Target, an archaeal YlbF family regulator (possibly a single domain of it): MEMPLSEVIDRFVIVRLKMERIKTEDKKEEYKHYKKVIEDYKKQGFNIKQEWIDKLYETNRKIWDLEHDIRKGKEGLLGLEEVGRRAIQIREINKIRIAIKNEIVEATGSGFKDIKMNHASA

Starting minibinder: MEKITLEEVYELKKLAKTPKSKIIVAALFVLFGNGGHFFDDEEDKKNLQRFGQKAKKYILENP

A model of the two together, with the target as the first chain:
Amino acid sequence: MEMPLSEVIDRFVIVRLKMERIKTEDKKEEYKHYKKVIEDYKKQGFNIKQEWIDKLYETNRKIWDLEHDIRKGKEGLLGLEEVGRRAIQIREINKIRIAIKNEIVEATGSGFKDIKMNHASA
Amino acid sequence: MEKITLEEVYELKKLAKTPKSKIIVAALFVLFGNGGHFFDDEEDKKNLQRFGQKAKKYILENP
Repeated sequence: MEMPLSEVIDRFVIVRLKMERIKTEDKKEEYKHYKKVIEDYKKQGFNIKQEWIDKLYETNRKIWDLEHDIRKGKEGLLGLEEVGRRAIQIREINKIRIAIKNEIVEATGSGFKDIKMNHASA
Repeated sequence: MEKITLEEVYELKKLAKTPKSKIIVAALFVLFGNGGHFFDDEEDKKNLQRFGQKAKKYILENP
């Protein structure tokens, strides 16, 4: 099964965030790859709204920031209750991320399939 | 020490009764269920597991 456009956009903004925060050469190359994938979808006729990209980037950035101290082994400084409070925030932000992805699926549903089936010749 | 899995988090959910234990179970669900895409390297994964073990111990001792 081919990856839905909503998942492609979500991965694009995740890779963008990692490239900006980790700044290694392999993350930069991964970012360039997904940027090209997005542009190729645009060439195929997908109407990719910049607001989808911006909203998904912002929701993923918030999750990244909330997880940062846990990811870096500082949960002992936070304490279990503070980690719990951050997790509840992450859960609520994820509801927003999922809603944005669902909006993209609804806007682009069978369009991806139709583009593949529009090829009239070999 | 055994690694915390999402299946074990479901079992811990059944045990948690107090508000504090329930919020800690919620943290386990979020971090082990859908937060993994930012826990990329082995150190990040190790730190997630360390949190998981502390949380598990707390819930078992203070359900």

The site is largely helical. It offers a hydrophobic stretch (target I70, L80, V83, A87, I88 and I90), a neighbouring patch around I14, N60, I63, W64 and E67, and a charged edge formed by R71, K72 and E75. In the starting design, binder helix 2 lies along the hydrophobic stretch, the following loop reaches the patch, and helix 3 runs past the charged edge to target L80.

All structures and binding outcomes here are computational predictions, and none has been measured. Each mutant is made from, and compared with, the best design so far, called the incumbent. Replacements always refer to the binder.

L31F+G35I is predicted to bind better than the starting design. In helix 2, L31 packs against target I70, whereas the larger F31 also reaches E67, V83 and I90. In the loop, G35 only grazes target E67, while I35 rests on I63, E67 and I90. Both replacements plausibly bury more nonpolar surface, though their shares cannot be separated. The mutant becomes the incumbent.

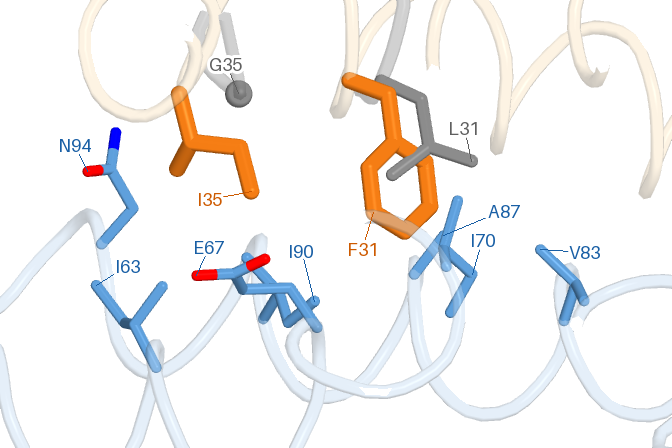
L31F+G35I near target I63, E67, I70, V83 and I90, with old side chains in gray, new ones in orange and target residues in blue. In every panel, a dashed line is a polar contact in that particular model; the text goes by what most predictions agree on, which may be fewer bonds.

K20E+I35E is predicted to bind worse. K20 of helix 2 lies against target E81, so glutamate there brings like charges together. E35 keeps no steady contact where isoleucine packed on target I63, E67 and I90. Repulsion and lost packing may both contribute, and the incumbent stays.

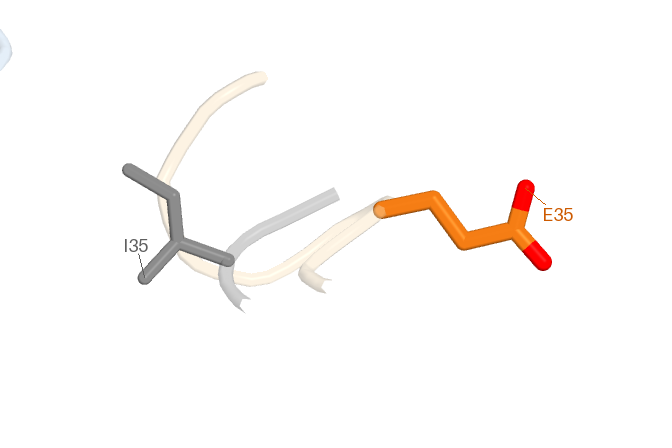
I35E, with the old binder laid onto the new pose and no target residue close enough to be drawn.

For F29E+F38Q, the prediction is better binding. F29 in helix 2 has no steady partner, while E29 touches target A120. The loop's F38 packs on target I14, N60, I63 and E67, but Q38 only brushes K18 and R71. That loss alone would not suggest an improvement, but the pose also shifts: binder H37 now occupies much of the patch F38 vacates, I35 moves to target N94, and I23 and A27 gain packing on target I88 and V83. The benefit may come from this reseating. Both replacements are carried forward.

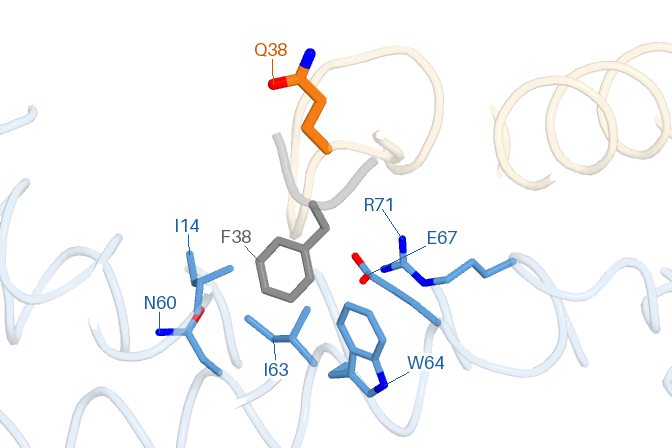
F38Q beside target I14, N60, I63, W64, E67 and R71.

D44A+F51H leaves predicted binding about the same. In helix 3, A44 still touches target R71 but lacks the aspartate's salt bridges to R71 and K72. H51 covers target E75, L80 and V83 as F51 does, although binder K54 loses its bridge to E75. Unless the effects offset each other, these bridges appear dispensable here and a more polar ring can serve at 51. The incumbent is retained.

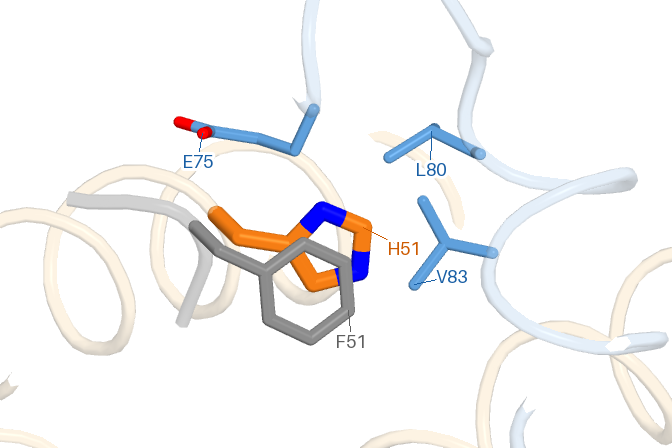
F51H against target E75, L80 and V83.

H37Q+N47Y is predicted to bind far worse. In the incumbent's loop, H37 packs on target I14, N60, I63, W64 and E67 and hydrogen-bonds to N60 and E67; Q37 merely skims I14. In helix 3, Y47 packs on target I70 and G73 but lacks the hydrogen bond from N47 to the backbone of target R71. Either loss could matter, with the emptied patch the more conspicuous.

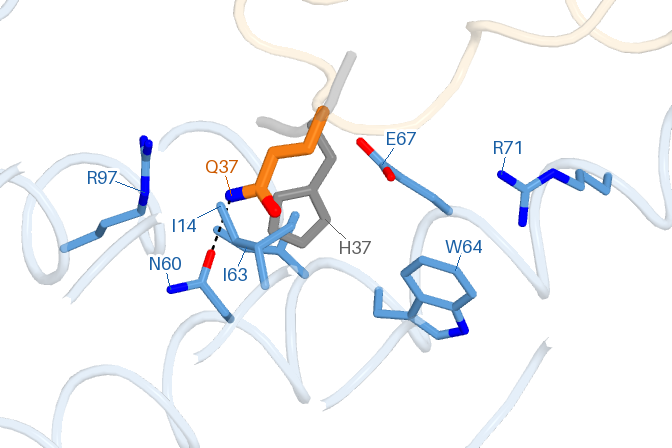
H37Q at the patch containing target I14, N60, I63, W64 and E67.

Predicted binding is also far worse for F31I+R50Y. F31 sits on target I70, A87 and I90, whereas the shorter, branched I31 hardly reaches I70 and V83. R50 in helix 3 forms a salt bridge with target E75 and a hydrogen bond to the backbone of G73, and Y50 finds no lasting contact. The mutant thus gives up both hydrophobic packing and a polar attachment.

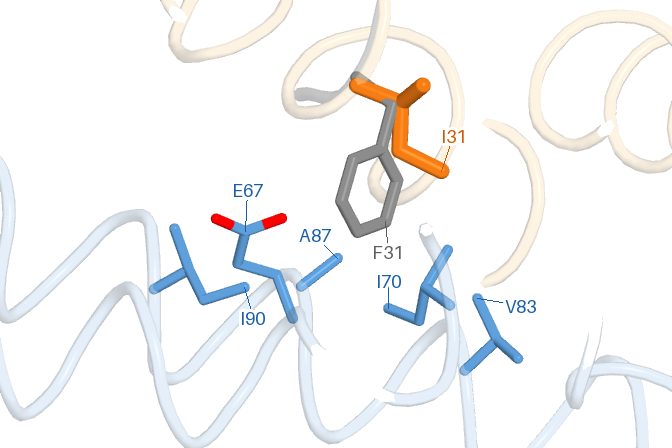
F31I near target E67, I70, V83, A87 and I90.

R50L+Y58W is predicted to bind worse. Leucine cannot supply arginine's charge or side-chain hydrogen bonds, and L50 scarcely meets target E75. Further along helix 3, W58 packs on target L80 just as Y58 does, gaining no new partner from its size. The loss at 50 is a likely cause, although binder H37 also lets go of target N60.

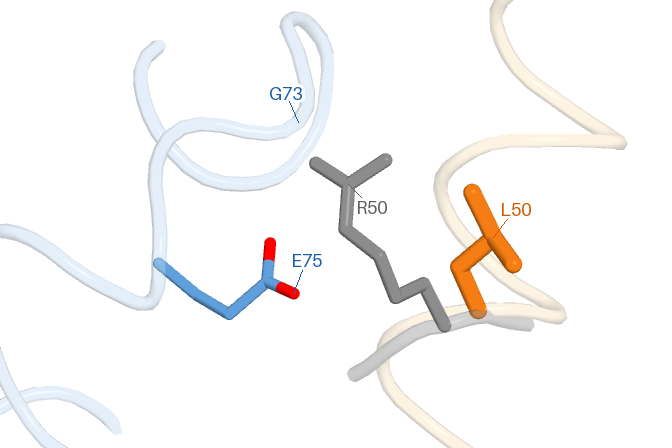
R50L beside target G73 and E75.

With G36E+D44R, the binder is predicted to bind far worse. G36 in the loop lightly touches target I63, E67, I90 and R97. E36 gains a salt bridge to R97 but approaches the acidic target residues E7 and D10. R44 likewise gains a bridge, to target E67, while placing positive charge beside R71, formerly the aspartate's partner. Binder H37 also loses target I14 and N60. The new bridges apparently cannot make up for the like charges and the disturbed loop.

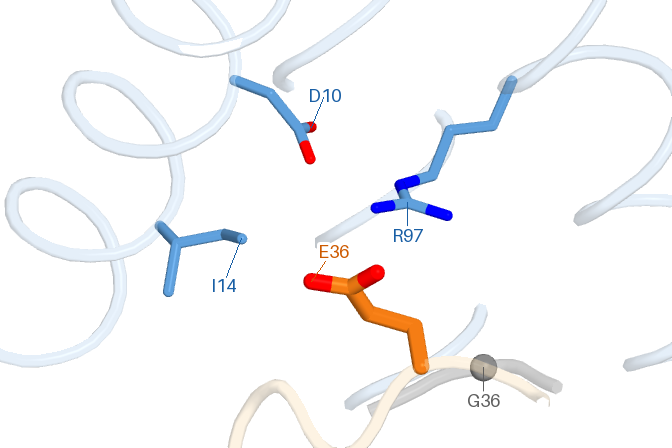
G36E near target D10, I14 and R97, with the old binder laid onto the new pose.

F31N+D44Y is predicted to bind far worse. The small, polar N31 makes only glancing contact with target A87, leaving I70 and I90. Y44 trades the aspartate's salt bridges for packing on target E67, I70 and R71. The pose shifts, and binder I23, A27 and V30 lose their respective contacts with target I88, V83 and I90. Since an earlier mutant tolerates losing the bridges at 44, the missing ring at 31 or the added bulk at 44 is the likelier cause.

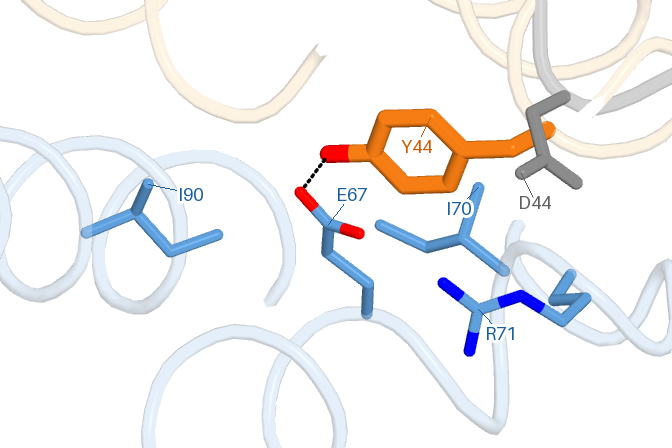
D44Y near target E67, I70, R71 and I90, with the old binder laid onto the new pose.

The prediction for N47V+Y58Q is worse binding. V47 packs on target I70 but has no polar group to hold the backbone of R71, as N47 does. Q58 keeps the tyrosine's contact with target L80. The missing hydrogen bond may be responsible, along with loosening in the loop, where binder H37 loses its hydrogen bond to target E67 and D40 its salt bridge to target K18.

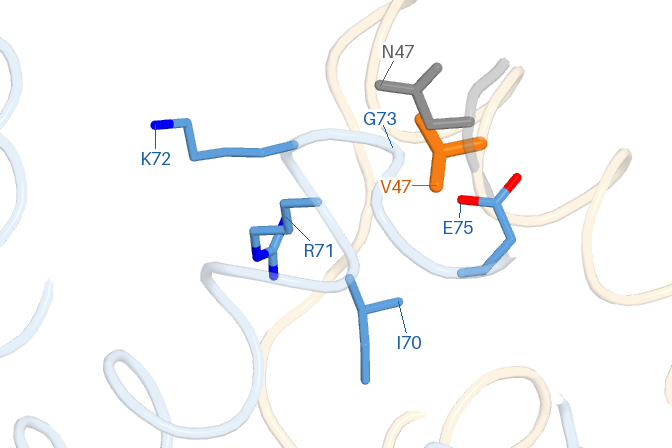
N47V beside target I70, R71, K72, G73 and E75.

H37Y+F39I is predicted to bind far worse. Y37 still packs on target I14 and W64 but misses N60, I63 and E67, along with histidine's hydrogen bonds. Nearby in the loop, F39 spans target E67, I70 and R71, whereas I39 reaches only R71. An aromatic ring at 37 seems insufficient in itself, though the reduced coverage at 39 may share the blame.

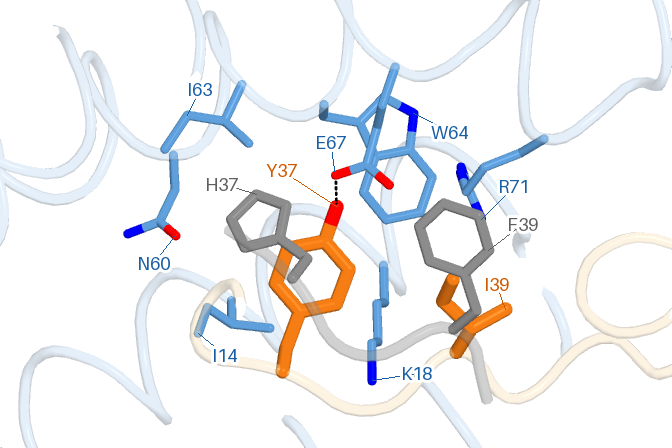
H37Y+F39I among target I14, N60, I63, W64, E67 and R71.

K20Y+F51N is predicted to bind far worse. It removes the lysine beside target E81 and the ring lying on target E75, L80 and V83. The complex cannot be modelled with confidence, so there are no reliable new contacts to explain the result. Asparagine may be too small to cover the surface that phenylalanine and histidine both reach.

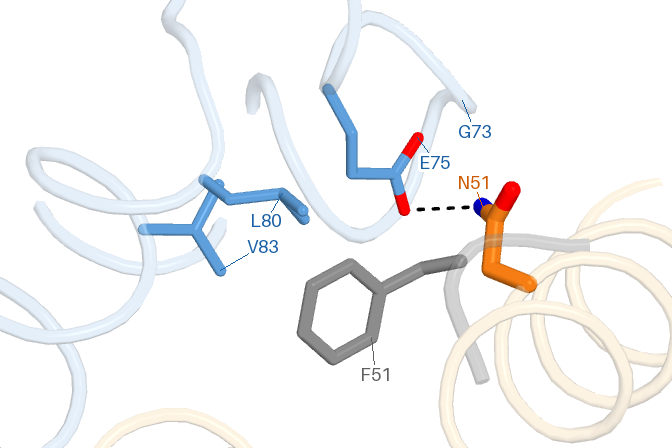
F51N near target G73, E75, L80 and V83.

Far worse binding is predicted for E29F+H37K. The restored F29 touches target A122 as well as A120, but K37 makes no steady contact with the patch that histidine fills. Binder F31 also loses target I90, and D40 its bridge to target K18. A flexible, charged lysine probably suits this partly hydrophobic patch poorly.

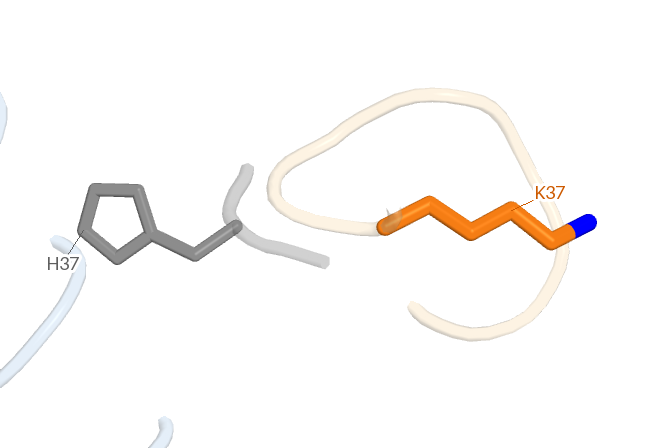
H37K, with the old binder laid onto the new pose and no target residue near enough to be drawn.

H37K+F51L is likewise predicted to bind far worse. K37 again abandons the patch, just brushing target R71. L51 retains target E75 and V83 but falls short of L80, which phenylalanine reaches. Binder Q38 and F39 pick up target I14, apparently without compensating. The same outcome with different accompanying replacements strengthens the case against lysine at 37.

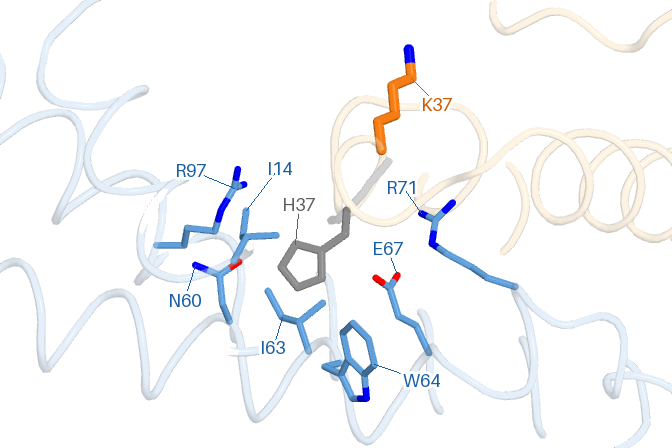
H37K near target I14, N60, I63, W64, E67 and R71.

F39L+K54Q is predicted to bind worse. Like isoleucine, L39 holds only target R71 and gives up E67 and I70, suggesting that a broad ring is needed to span them. In helix 3, the neutral Q54 loses lysine's salt bridge and packing with target E75. Because that bridge also disappears in D44A+F51H without evident cost, position 39 is the stronger suspect.

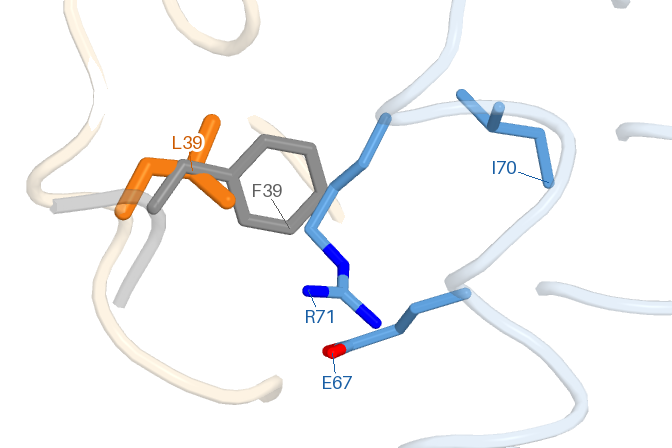
F39L beside target E67, I70 and R71.

I35G+H37I is predicted to bind worse. G35 replaces isoleucine's packing on target N94 with a backbone hydrogen bond. I37 stays on target N60, I63 and W64 and keeps the backbone hydrogen bond to E67, but loses I14 and histidine's side-chain hydrogen bonds. This partial occupation of the patch may explain why the drop is smaller than in the other mutants at 37, although the accompanying replacements differ.

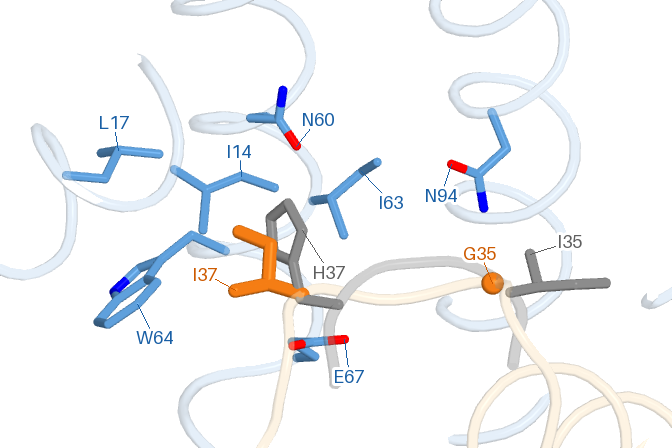
I35G+H37I among target I14, N60, I63, W64, E67 and N94.

D41E+Y58E is predicted to bind better. D41 in the loop has no steady contact, while the longer E41 forms a salt bridge with target K27, despite also nearing target D26. E58 packs on target L80 as tyrosine does, so the contacts show no clear gain there. The new bridge is a plausible source of the improvement, but neither replacement is tested alone. Both are kept.

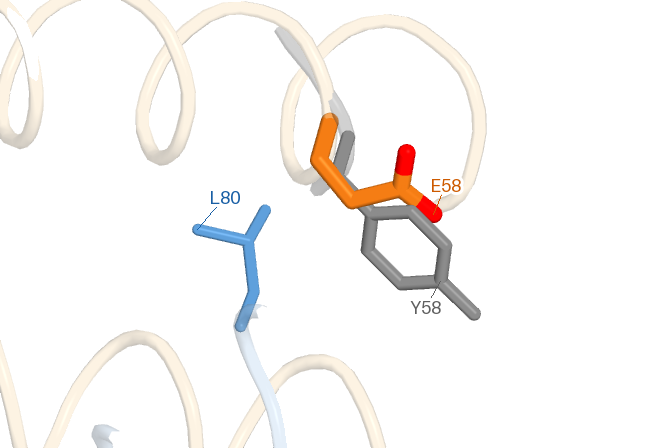
Y58E beside target L80.

This mutant is the best design overall. It carries F29E+L31F+G35I+F38Q+D41E+Y58E, has a confidently modelled interface, and is predicted to bind far better than the starting design.

Final sequence: MEKITLEEVYELKKLAKTPKSKIIVAALEVFFGNIGHQFDEEEDKKNLQRFGQKAKKEILENP

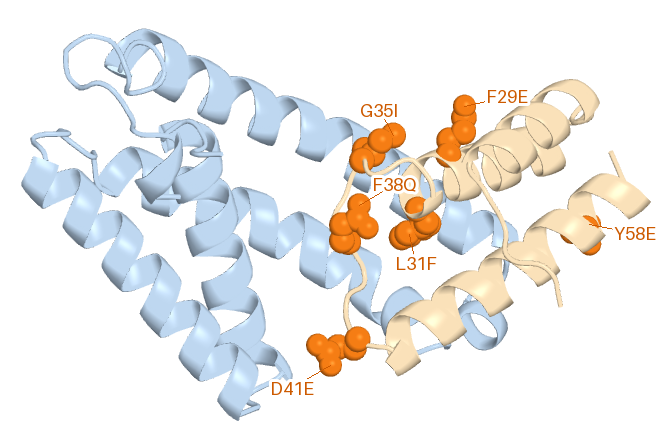
The final complex, with the target in pale blue, the binder in pale orange and side chains that differ from the start as orange spheres.

The predictions, all drawn from paired replacements, favor a binder that covers the target's hydrophobic stretch with nonpolar residues at 23, 24, 27 and 30 and a large aromatic, F31, on target I70, V83 and I90. In the loop they favor H37, which combines packing on target I14, I63 and W64 with hydrogen bonds to N60 and E67, together with isoleucine at 35 and a broad ring at 39. Helix 3 fares best with N47 and R50 bonding to the backbone of target R71 and G73, R50 also pairing with E75, and a ring at 51, either phenylalanine or histidine. Glutamate at 41 suits target K27, while position 58 needs no aromatic to reach target L80.

The predictions disfavor replacing H37, shrinking the rings at 31, 39 or 51 to non-aromatic side chains, and removing the polar groups that hold the target's backbone at 47 and 50. They also argue against acidic residues at 20, 35 or 36 and against arginine or tyrosine at 44, even where these bring new contacts.